Redesigning a nanobody against methylated-DNA--protein-cysteine methyltransferase

The target is methylated-DNA--protein-cysteine methyltransferase: MPAYFYESILGEICIAENNGEITNVYFPNEKLSLDMEIAEAPILKEANNQLQSYLKGQLKEFSLPLNPKGTEFMKKVWIALCEIPYGETASYKDIAEKIGSPKAARAVGLANNRNPIPIIIPCHRVIGKNGSLIGYGGGLELKKTLLSIEER

The starting nanobody, numbered sequentially rather than by an antibody scheme, is: QVQLVESGGGSVQAGGSLRLSCAASGQTSGIENYGWFRQAPGKEREGVAALKIRREYTYYADSVKGRFTVSLDNAKNTVYLQMNSLKPEDTALYYCAALSFSGDDDDDDEGTIYWGQGTQVTVSA

A model of the two together, with the target as the first chain:
């Protein structure tokens, strides 16, 4: 599974792909998969170009093929997250209703917490009352940074 | 229900070290994240370190980065905070927190946060 490291304002991040589709984004200090091959596949270079433009406030929508690993329910959640517009937010209940499972807000919260492609799949755009203190991958400061980038 | 019990606080001179422990009990299988927070007198509670169990992701506040290390013994459901090169500014009541997604459908959108009662750390000049 090709993966490559890129410098960013967030530190050194790792982007992974399989068969031309993005599968993972890793923050600094995350444990990486042992079956990774360090190679800059063309889609990784493109993903980093878009990520850097996003972090500079110059890109508002990612256009990348994604293949995050998870259950069918989690994949529905992640698709719905991608539909939250730049600069907007949604609640976990909003996402649960959108995917046709209106009583599943806690399960949506779990799927959001387990997002393998943060930033590109915009789990930071889901707003809750308490869990954001310790629940966001990359920490509360990263979530605030991403939301601040999207405020113009 | 999850119960969190902190231990390992105390008094130490600047430059010293302490290791805090937080033992989790109860319905621990649904815990996805642990965090350490602190509150000094007259200040707001602030996040110090966090650990996401999956992918072993760790986060540190800038004020403690390089000096503090969070770790987990998953077999014991115990999270640790190793605090090295302590400064008087680190004096605070330290809290353990856990984010859990197990339990019932009571409309808790983002899981339940459980808090410990805190353990005091005092660093003298």
């Amino acid at each position: 599974m090709p993966a490559y490291f890129y410098e960013s304002i967030l530190g050194e991040i790792c982007i992974a792909e399989n068969n031309g589709e993005i599968t993972n984004v890793y923050f600094p200090n995350e444990k990486l998969s042992l079956d990774m091959e360090i190679a800059e596949a063309p889609i990784l270079k493109e993903a980093n170009n878009q990520l850097q433009s996003y972090l500079k406030g110059q890109l508002k929508e990612f256009s990348l093929p994604l293949n995050p690993k998870g259950t069918e329910f989690m994949k529905k959640v992640w698709i719905a997250l991608c539909e939250i517009p730049y600069g907007e937010t949604a609640s976990y209940k909003d996402i649960a209703e959108k995917i046709g499972s209106p009583k599943a807000a806690r399960a949506v919260g779990l799927a959001n917490n387990r997002n393998p492609i943060p930033i590109i799949i915009p789990c930071h755009r889901v707003i809750g009352k308490n869990g954001s203190l310790i629940g966001y991958g990359g920490g509360l400061e990263l979530k605030k940074t991403l939301l601040s980038i999207e405020e113009r | 229900q999850v119960q969190l019990v902190e231990s390992g606080g105390g008094s130490v001179q600047a430059g010293g070290s302490l290791r805090l422990s937080c033992a989790a009990s109860g319905q621990t299988s649904g815990i996805e994240n642990y965090g350490w927070f602190r509150q000094a007198p007259g200040k707001e509670r602030e996040g110090v370190a966090a650990l996401k169990i999956r992918r072993e992701y760790t986060y540190y506040a800038d004020s403690v980065k390089g000096r503090f290390t969070v770790s987990l013994d998953n077999a014991k459901n115990t999270v640790y905070l190793q605090m090295n090169s302590l400064k008087p500014e680190d004096t605070a009541l330290y809290y353990c927190a856990a984010l859990s997604f197990s339990g019932d459908d009571d409309d808790d959108d983002e899981g339940t946060i459980y808090w410990g009662q805190g353990t005091q750390v005092t660093v003298s000049a």

Every structure and binding outcome here is a computed prediction, with no experiment behind it.

The first round takes the starting nanobody as the template and puts glutamine in place of Asn33 in CDR1, serine in place of Lys52 in CDR2 and aspartate in place of Glu110 in CDR3. Predicted engagement drops sharply. Position 33 loses its hydrogen bond to the target's Asn113, and the short serine loses lysine's bond to that residue's backbone. Asp110 trades a bond to the target's Ser132 backbone for one to Tyr92. Releasing Asn113 twice may be the main cost.

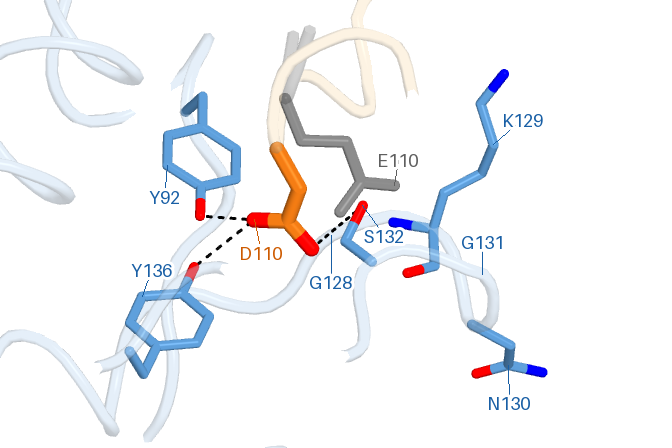
Aspartate in place of Glu110 near the target's Tyr92 and Ser132, with the old side chain gray, the new one orange and target residues blue. In every panel, a dashed line is a polar contact in that particular model; a bond that most other predictions lack is treated as absent in the text.

With tyrosine in place of Leu99 and threonine in place of both Ser100 and Ser102, all in CDR3, the modelled complex is much weaker. Position 99 shifts from the target's Ile134 to Gly135, and position 100 loses its backbone hydrogen bond to the target's Arg106. The bulkier side chains may unsettle the loop.

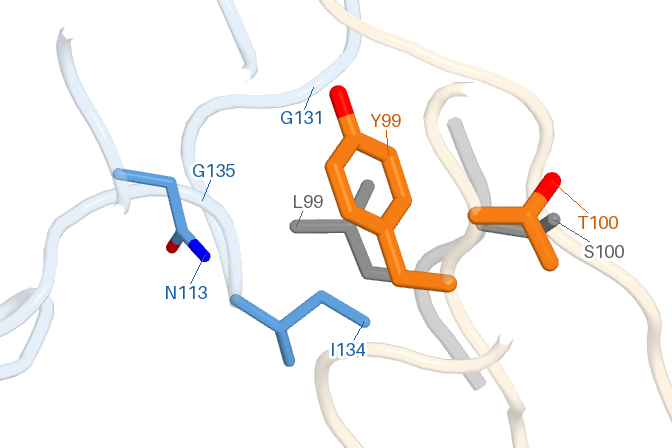
Tyrosine in place of Leu99 and threonine in place of Ser100, near the target's Ile134 and Gly135.

Next come leucine in place of Asn33 and serine in place of Leu99. Predicted binding is lower than the template's. Both new residues reach the target's Leu133, but leucine's nonpolar side chain cannot make asparagine's hydrogen bonds to Asn113 and the Ile134 backbone, and serine gives up leucine's contact with Ile134.

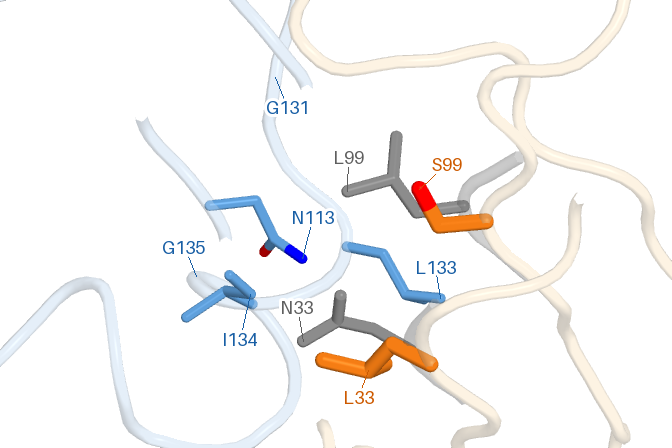
Leucine in place of Asn33 and serine in place of Leu99, near the target's Asn113, Leu133 and Ile134.

Tyrosine in place of Asp108 and glutamate in place of Asp109, in the acidic stretch of CDR3, reduce predicted engagement. Neither residue at 108 holds a lasting contact, and position 109 only brushes the target either way, so the contacts leave this loss unexplained.

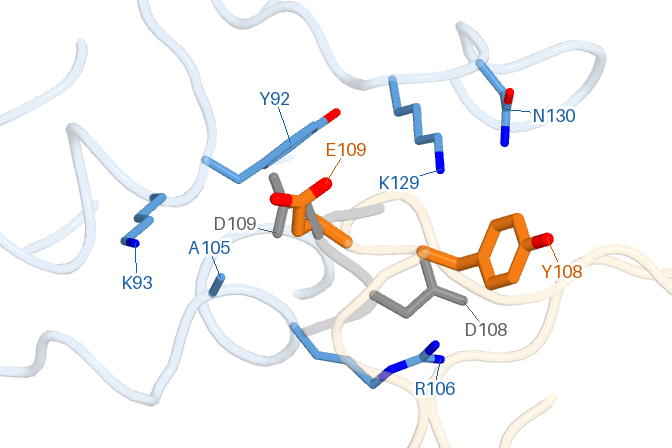
Tyrosine in place of Asp108 and glutamate in place of Asp109, near the target's Tyr92, Arg106 and Lys129.

When tyrosine goes in place of both Arg54 in CDR2 and Phe101 in CDR3, with leucine in place of Ile113 in CDR3, the modelled complex is tighter. Arg54 sat against the target's Arg114, two positive charges side by side. Tyr54 removes that repulsion, hydrogen bonds to the Arg114 backbone and rests against Arg114, Asn115 and Pro116. Tyr101 adds contact with the target's Arg106, while Leu113 lets go of Gly131. Charge relief is a plausible explanation, though no change is tested alone. This design becomes the template.

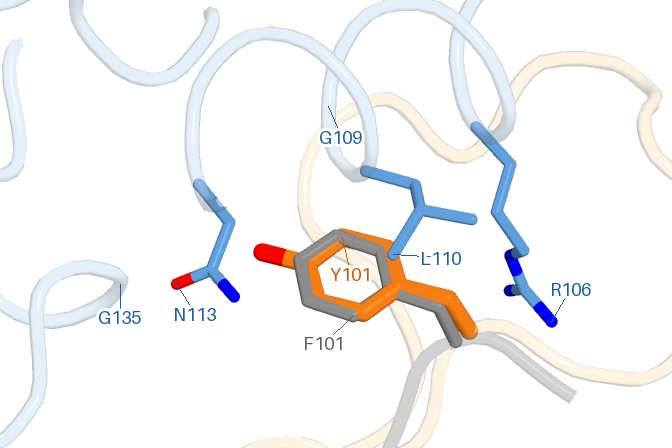
Tyrosine in place of Phe101, beside the target's Arg106, Gly109, Leu110 and Asn113.

For a variant with threonine in place of Tyr54 and leucine in place of Asp104 in CDR3, predicted binding is far lower. Thr54 only grazes the target's Arg114, and Leu104 loses aspartate's faint contact with Arg106. The neighboring Arg55 also lies less snugly against the target's Glu30 and Pro116, suggesting that the ring at 54 helps seat CDR2.

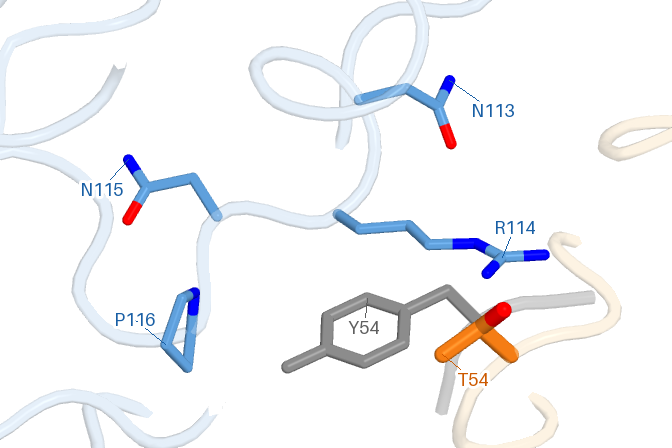
Threonine in place of Tyr54, near the target's Arg114, Asn115 and Pro116.

The next round puts tyrosine in place of both Arg55 and Thr58, and aspartate in place of Tyr59, all in CDR2. Predicted engagement falls steeply, and the variant cannot be placed reliably on the target, so its contacts are unknown. In the template, Arg55 forms a salt bridge with the target's Glu30 and hydrogen bonds to the backbones of Val25 and Pro116. Tyrosine could hardly reproduce that network, although the other changes may share the blame.

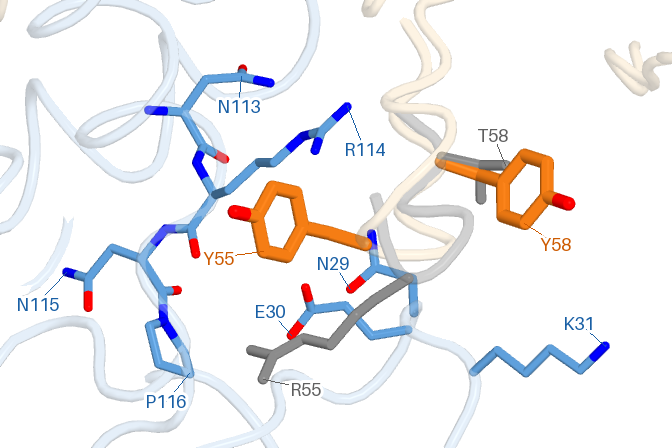
Tyrosine in place of Arg55 and Thr58, laid onto the template's pose near the target's Asn29, Glu30 and Pro116.

With leucine in place of Glu32 in CDR1 and histidine in place of Tyr57 in CDR2, the modelled complex is about as tight as before. Leu32 gives up a salt bridge with the target's Arg114 but touches Asn113. His57 stays against the target's Asn29 and Glu30, moving its hydrogen bond from the Gly138 backbone to that of Pro28. Gains and losses may cancel, and the template stays.

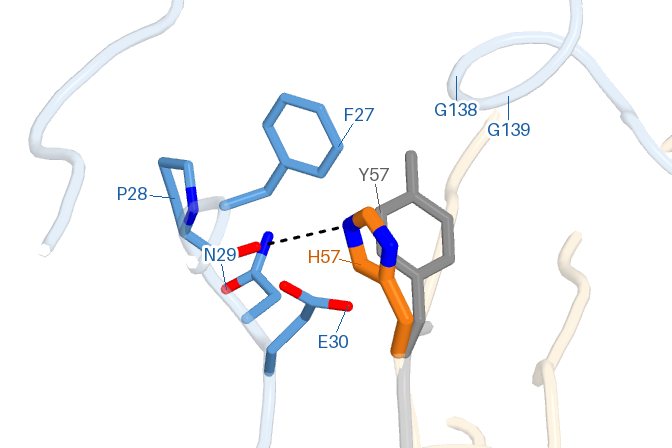
Histidine in place of Tyr57, near the target's Phe27, Pro28, Glu30 and Gly138.

Asparagine in place of Tyr54, aspartate in place of Ser100 and alanine in place of Ser102 give lower predicted binding. Asn54 hardly reaches the target's Arg114, position 102 loses a backbone hydrogen bond to Arg106, and Asp100 stays marginal. A new salt bridge from the binder's Asp106 to the target's Lys103 apparently fails to compensate.

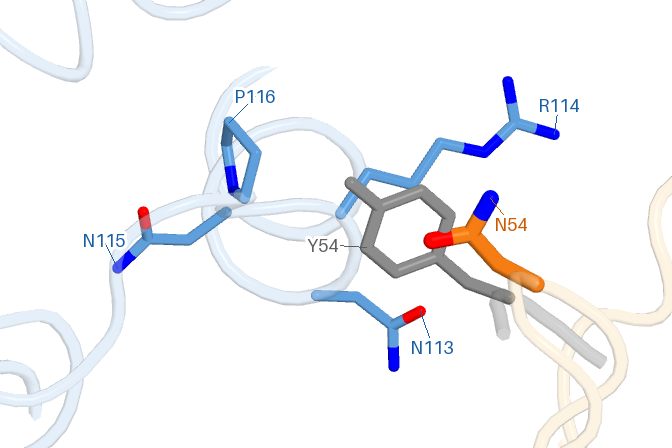
Asparagine in place of Tyr54, near the target's Arg114, Asn115 and Pro116.

Leucine in place of both Asn33 and Tyr54, with histidine in place of Glu110, greatly reduces predicted engagement. Leu33 meets the target's Leu133, and His110 swaps a hydrogen bond to the Gly128 backbone for one to Tyr92. Leu54 touches the target's Arg114 but misses Asn115 and Pro116. Like threonine and asparagine, it covers less than tyrosine, so removing the positive charge may be only part of what this site needs.

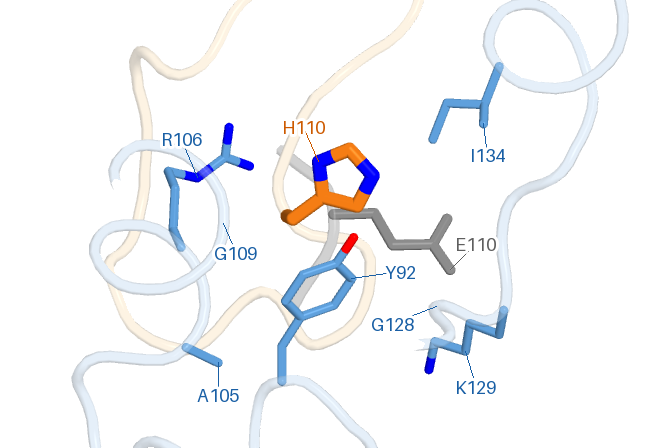
Histidine in place of Glu110, near the target's Tyr92, Gly109 and Gly128.

When arginine goes in place of Tyr59 and phenylalanine returns in place of Tyr101, the modelled complex is tighter. Tyr59 lay against the target's Gly138, whereas the longer arginine hydrogen bonds to the Leu140 backbone and runs along Leu140, Glu141 and Leu142, where the acidic Glu141 should suit its charge. Phe101 keeps the same target partners as tyrosine, so Arg59 is the likelier source of the gain, which comes despite Tyr54 and Tyr57 losing their bonds to the target backbone. Both changes join the template.

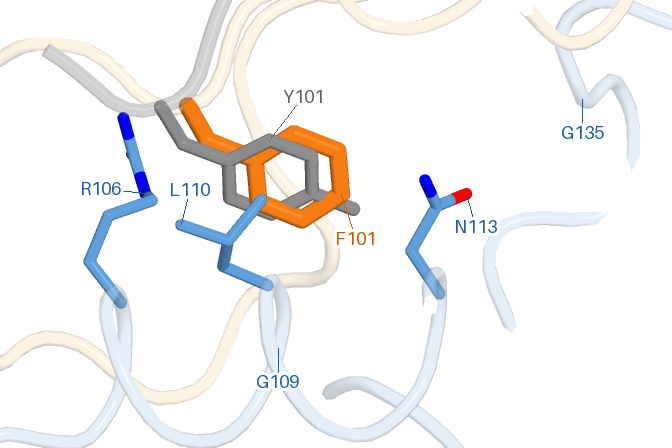
Phenylalanine in place of Tyr101, beside the target's Arg106, Gly109, Leu110 and Asn113.

With aspartate in place of Arg55 and tryptophan in place of Arg59, predicted binding is far below the template's. Asp55 brings a negative charge up to the target's Glu30, turning attraction into repulsion, and loses the backbone hydrogen bonds. Trp59 merely skims the target's Gly138 and abandons Leu140 through Leu142. Either loss could be costly.

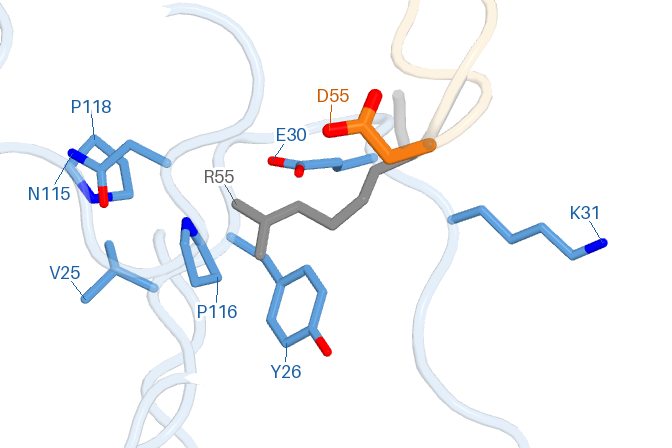
Aspartate in place of Arg55, near the target's Val25, Glu30 and Pro116.

Valine in place of Tyr57, histidine in place of Thr58 and tyrosine in place of Asp105 in CDR3 reduce predicted engagement. Val57 keeps the target's Glu30 but loses Phe27, and position 58 loses its backbone hydrogen bond to Asn29. These losses seem to outweigh Tyr105's closer contact with the target's Arg106.

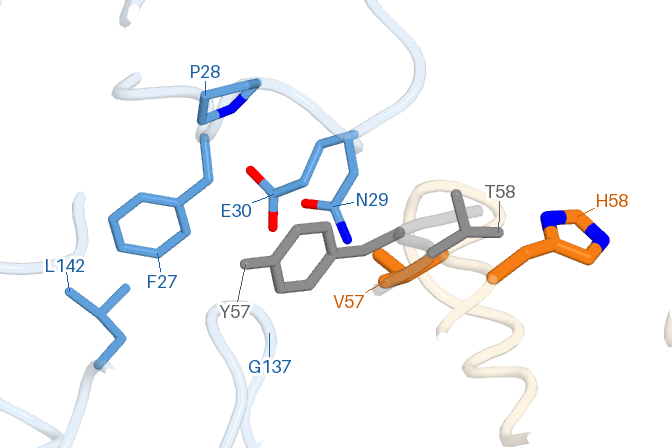
Valine in place of Tyr57 and histidine in place of Thr58, near the target's Phe27, Asn29 and Glu30.

When glutamine goes in place of Asp106 and glutamate in place of Asp108, the modelled complex is essentially no different. Position 106 has little contact to lose. Glu108 stays against the target's Lys93 but drops hydrogen bonds to Ser91 and the backbones of Tyr92, Lys93 and Lys129, while the binder's Asp109 picks up the Lys129 backbone. This acidic stretch seems able to rearrange, and the template stays.

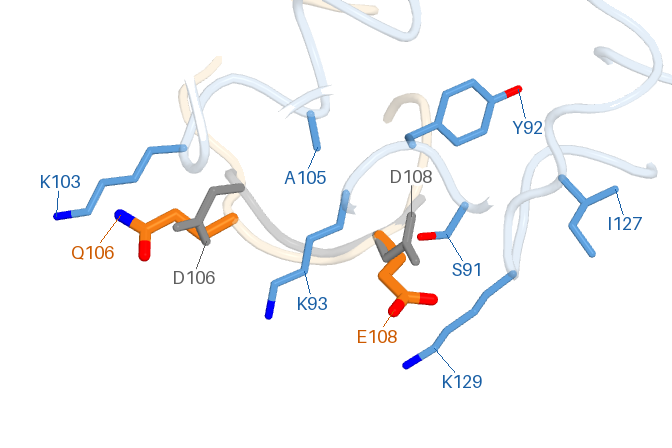
Glutamate in place of Asp108 and glutamine in place of Asp106, near the target's Ser91, Lys93 and Lys129.

For valine in place of Gly35 in CDR1 and tyrosine in place of Arg59, predicted binding is lower. Position 35 makes only glancing contact either way. Tyr59 touches the target's Gly138 and Glu141 but loses Leu142 and the bond to Leu140, which fits a preference for arginine's reach and charge.

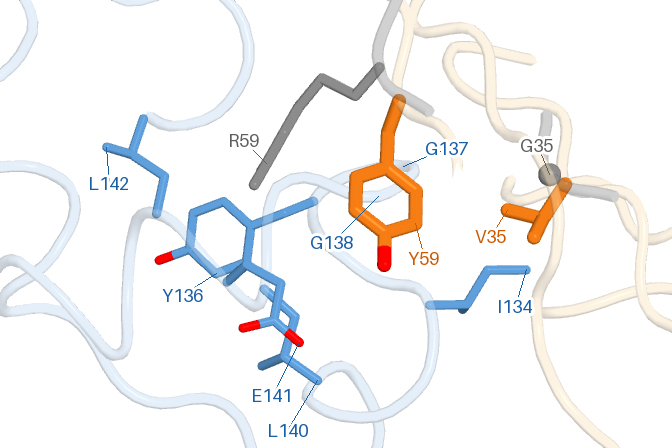
Tyrosine in place of Arg59 and valine in place of Gly35, near the target's Ile134, Gly138, Leu140 and Glu141.

The best design overall comes from round eleven and carries tyrosine in place of Arg54, arginine in place of Tyr59 and leucine in place of Ile113. Its predicted binding is far better than the starting nanobody's, and its interface is modelled with confidence.

Its sequence is: QVQLVESGGGSVQAGGSLRLSCAASGQTSGIENYGWFRQAPGKEREGVAALKIYREYTRYADSVKGRFTVSLDNAKNTVYLQMNSLKPEDTALYYCAALSFSGDDDDDDEGTLYWGQGTQVTVSA

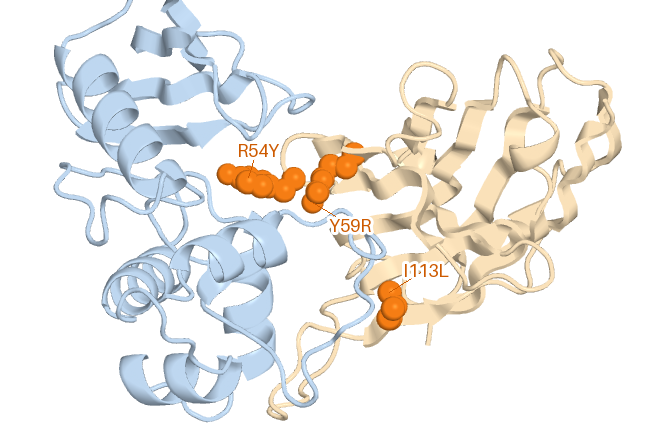
The final complex, with the target pale blue, the binder pale orange and side chains that differ from the start as orange spheres.

The predictions favor a binder anchored through CDR2, although every round combines changes and single-position preferences remain inferences. They point to a neutral aromatic at 54 against the target's Arg114 and Pro116, arginine at 55 for Glu30 and the nearby backbone, and arginine at 59 along Leu140 through Leu142. A ring at 57 and threonine at 58 suit the target's Phe27 through Glu30.

Elsewhere, the models favor Asn33 and Lys52 as hydrogen-bond partners for the target's Asn113, Leu99 against Tyr136, Glu110 against Tyr92, and phenylalanine or tyrosine at 101 on the helix bearing Arg106 and Leu110. Asp108 is well connected, but glutamate there appears tolerable. The things to avoid are like charges facing the target's Arg114 or Glu30, smaller side chains at 54, and aromatic replacements for either CDR2 arginine.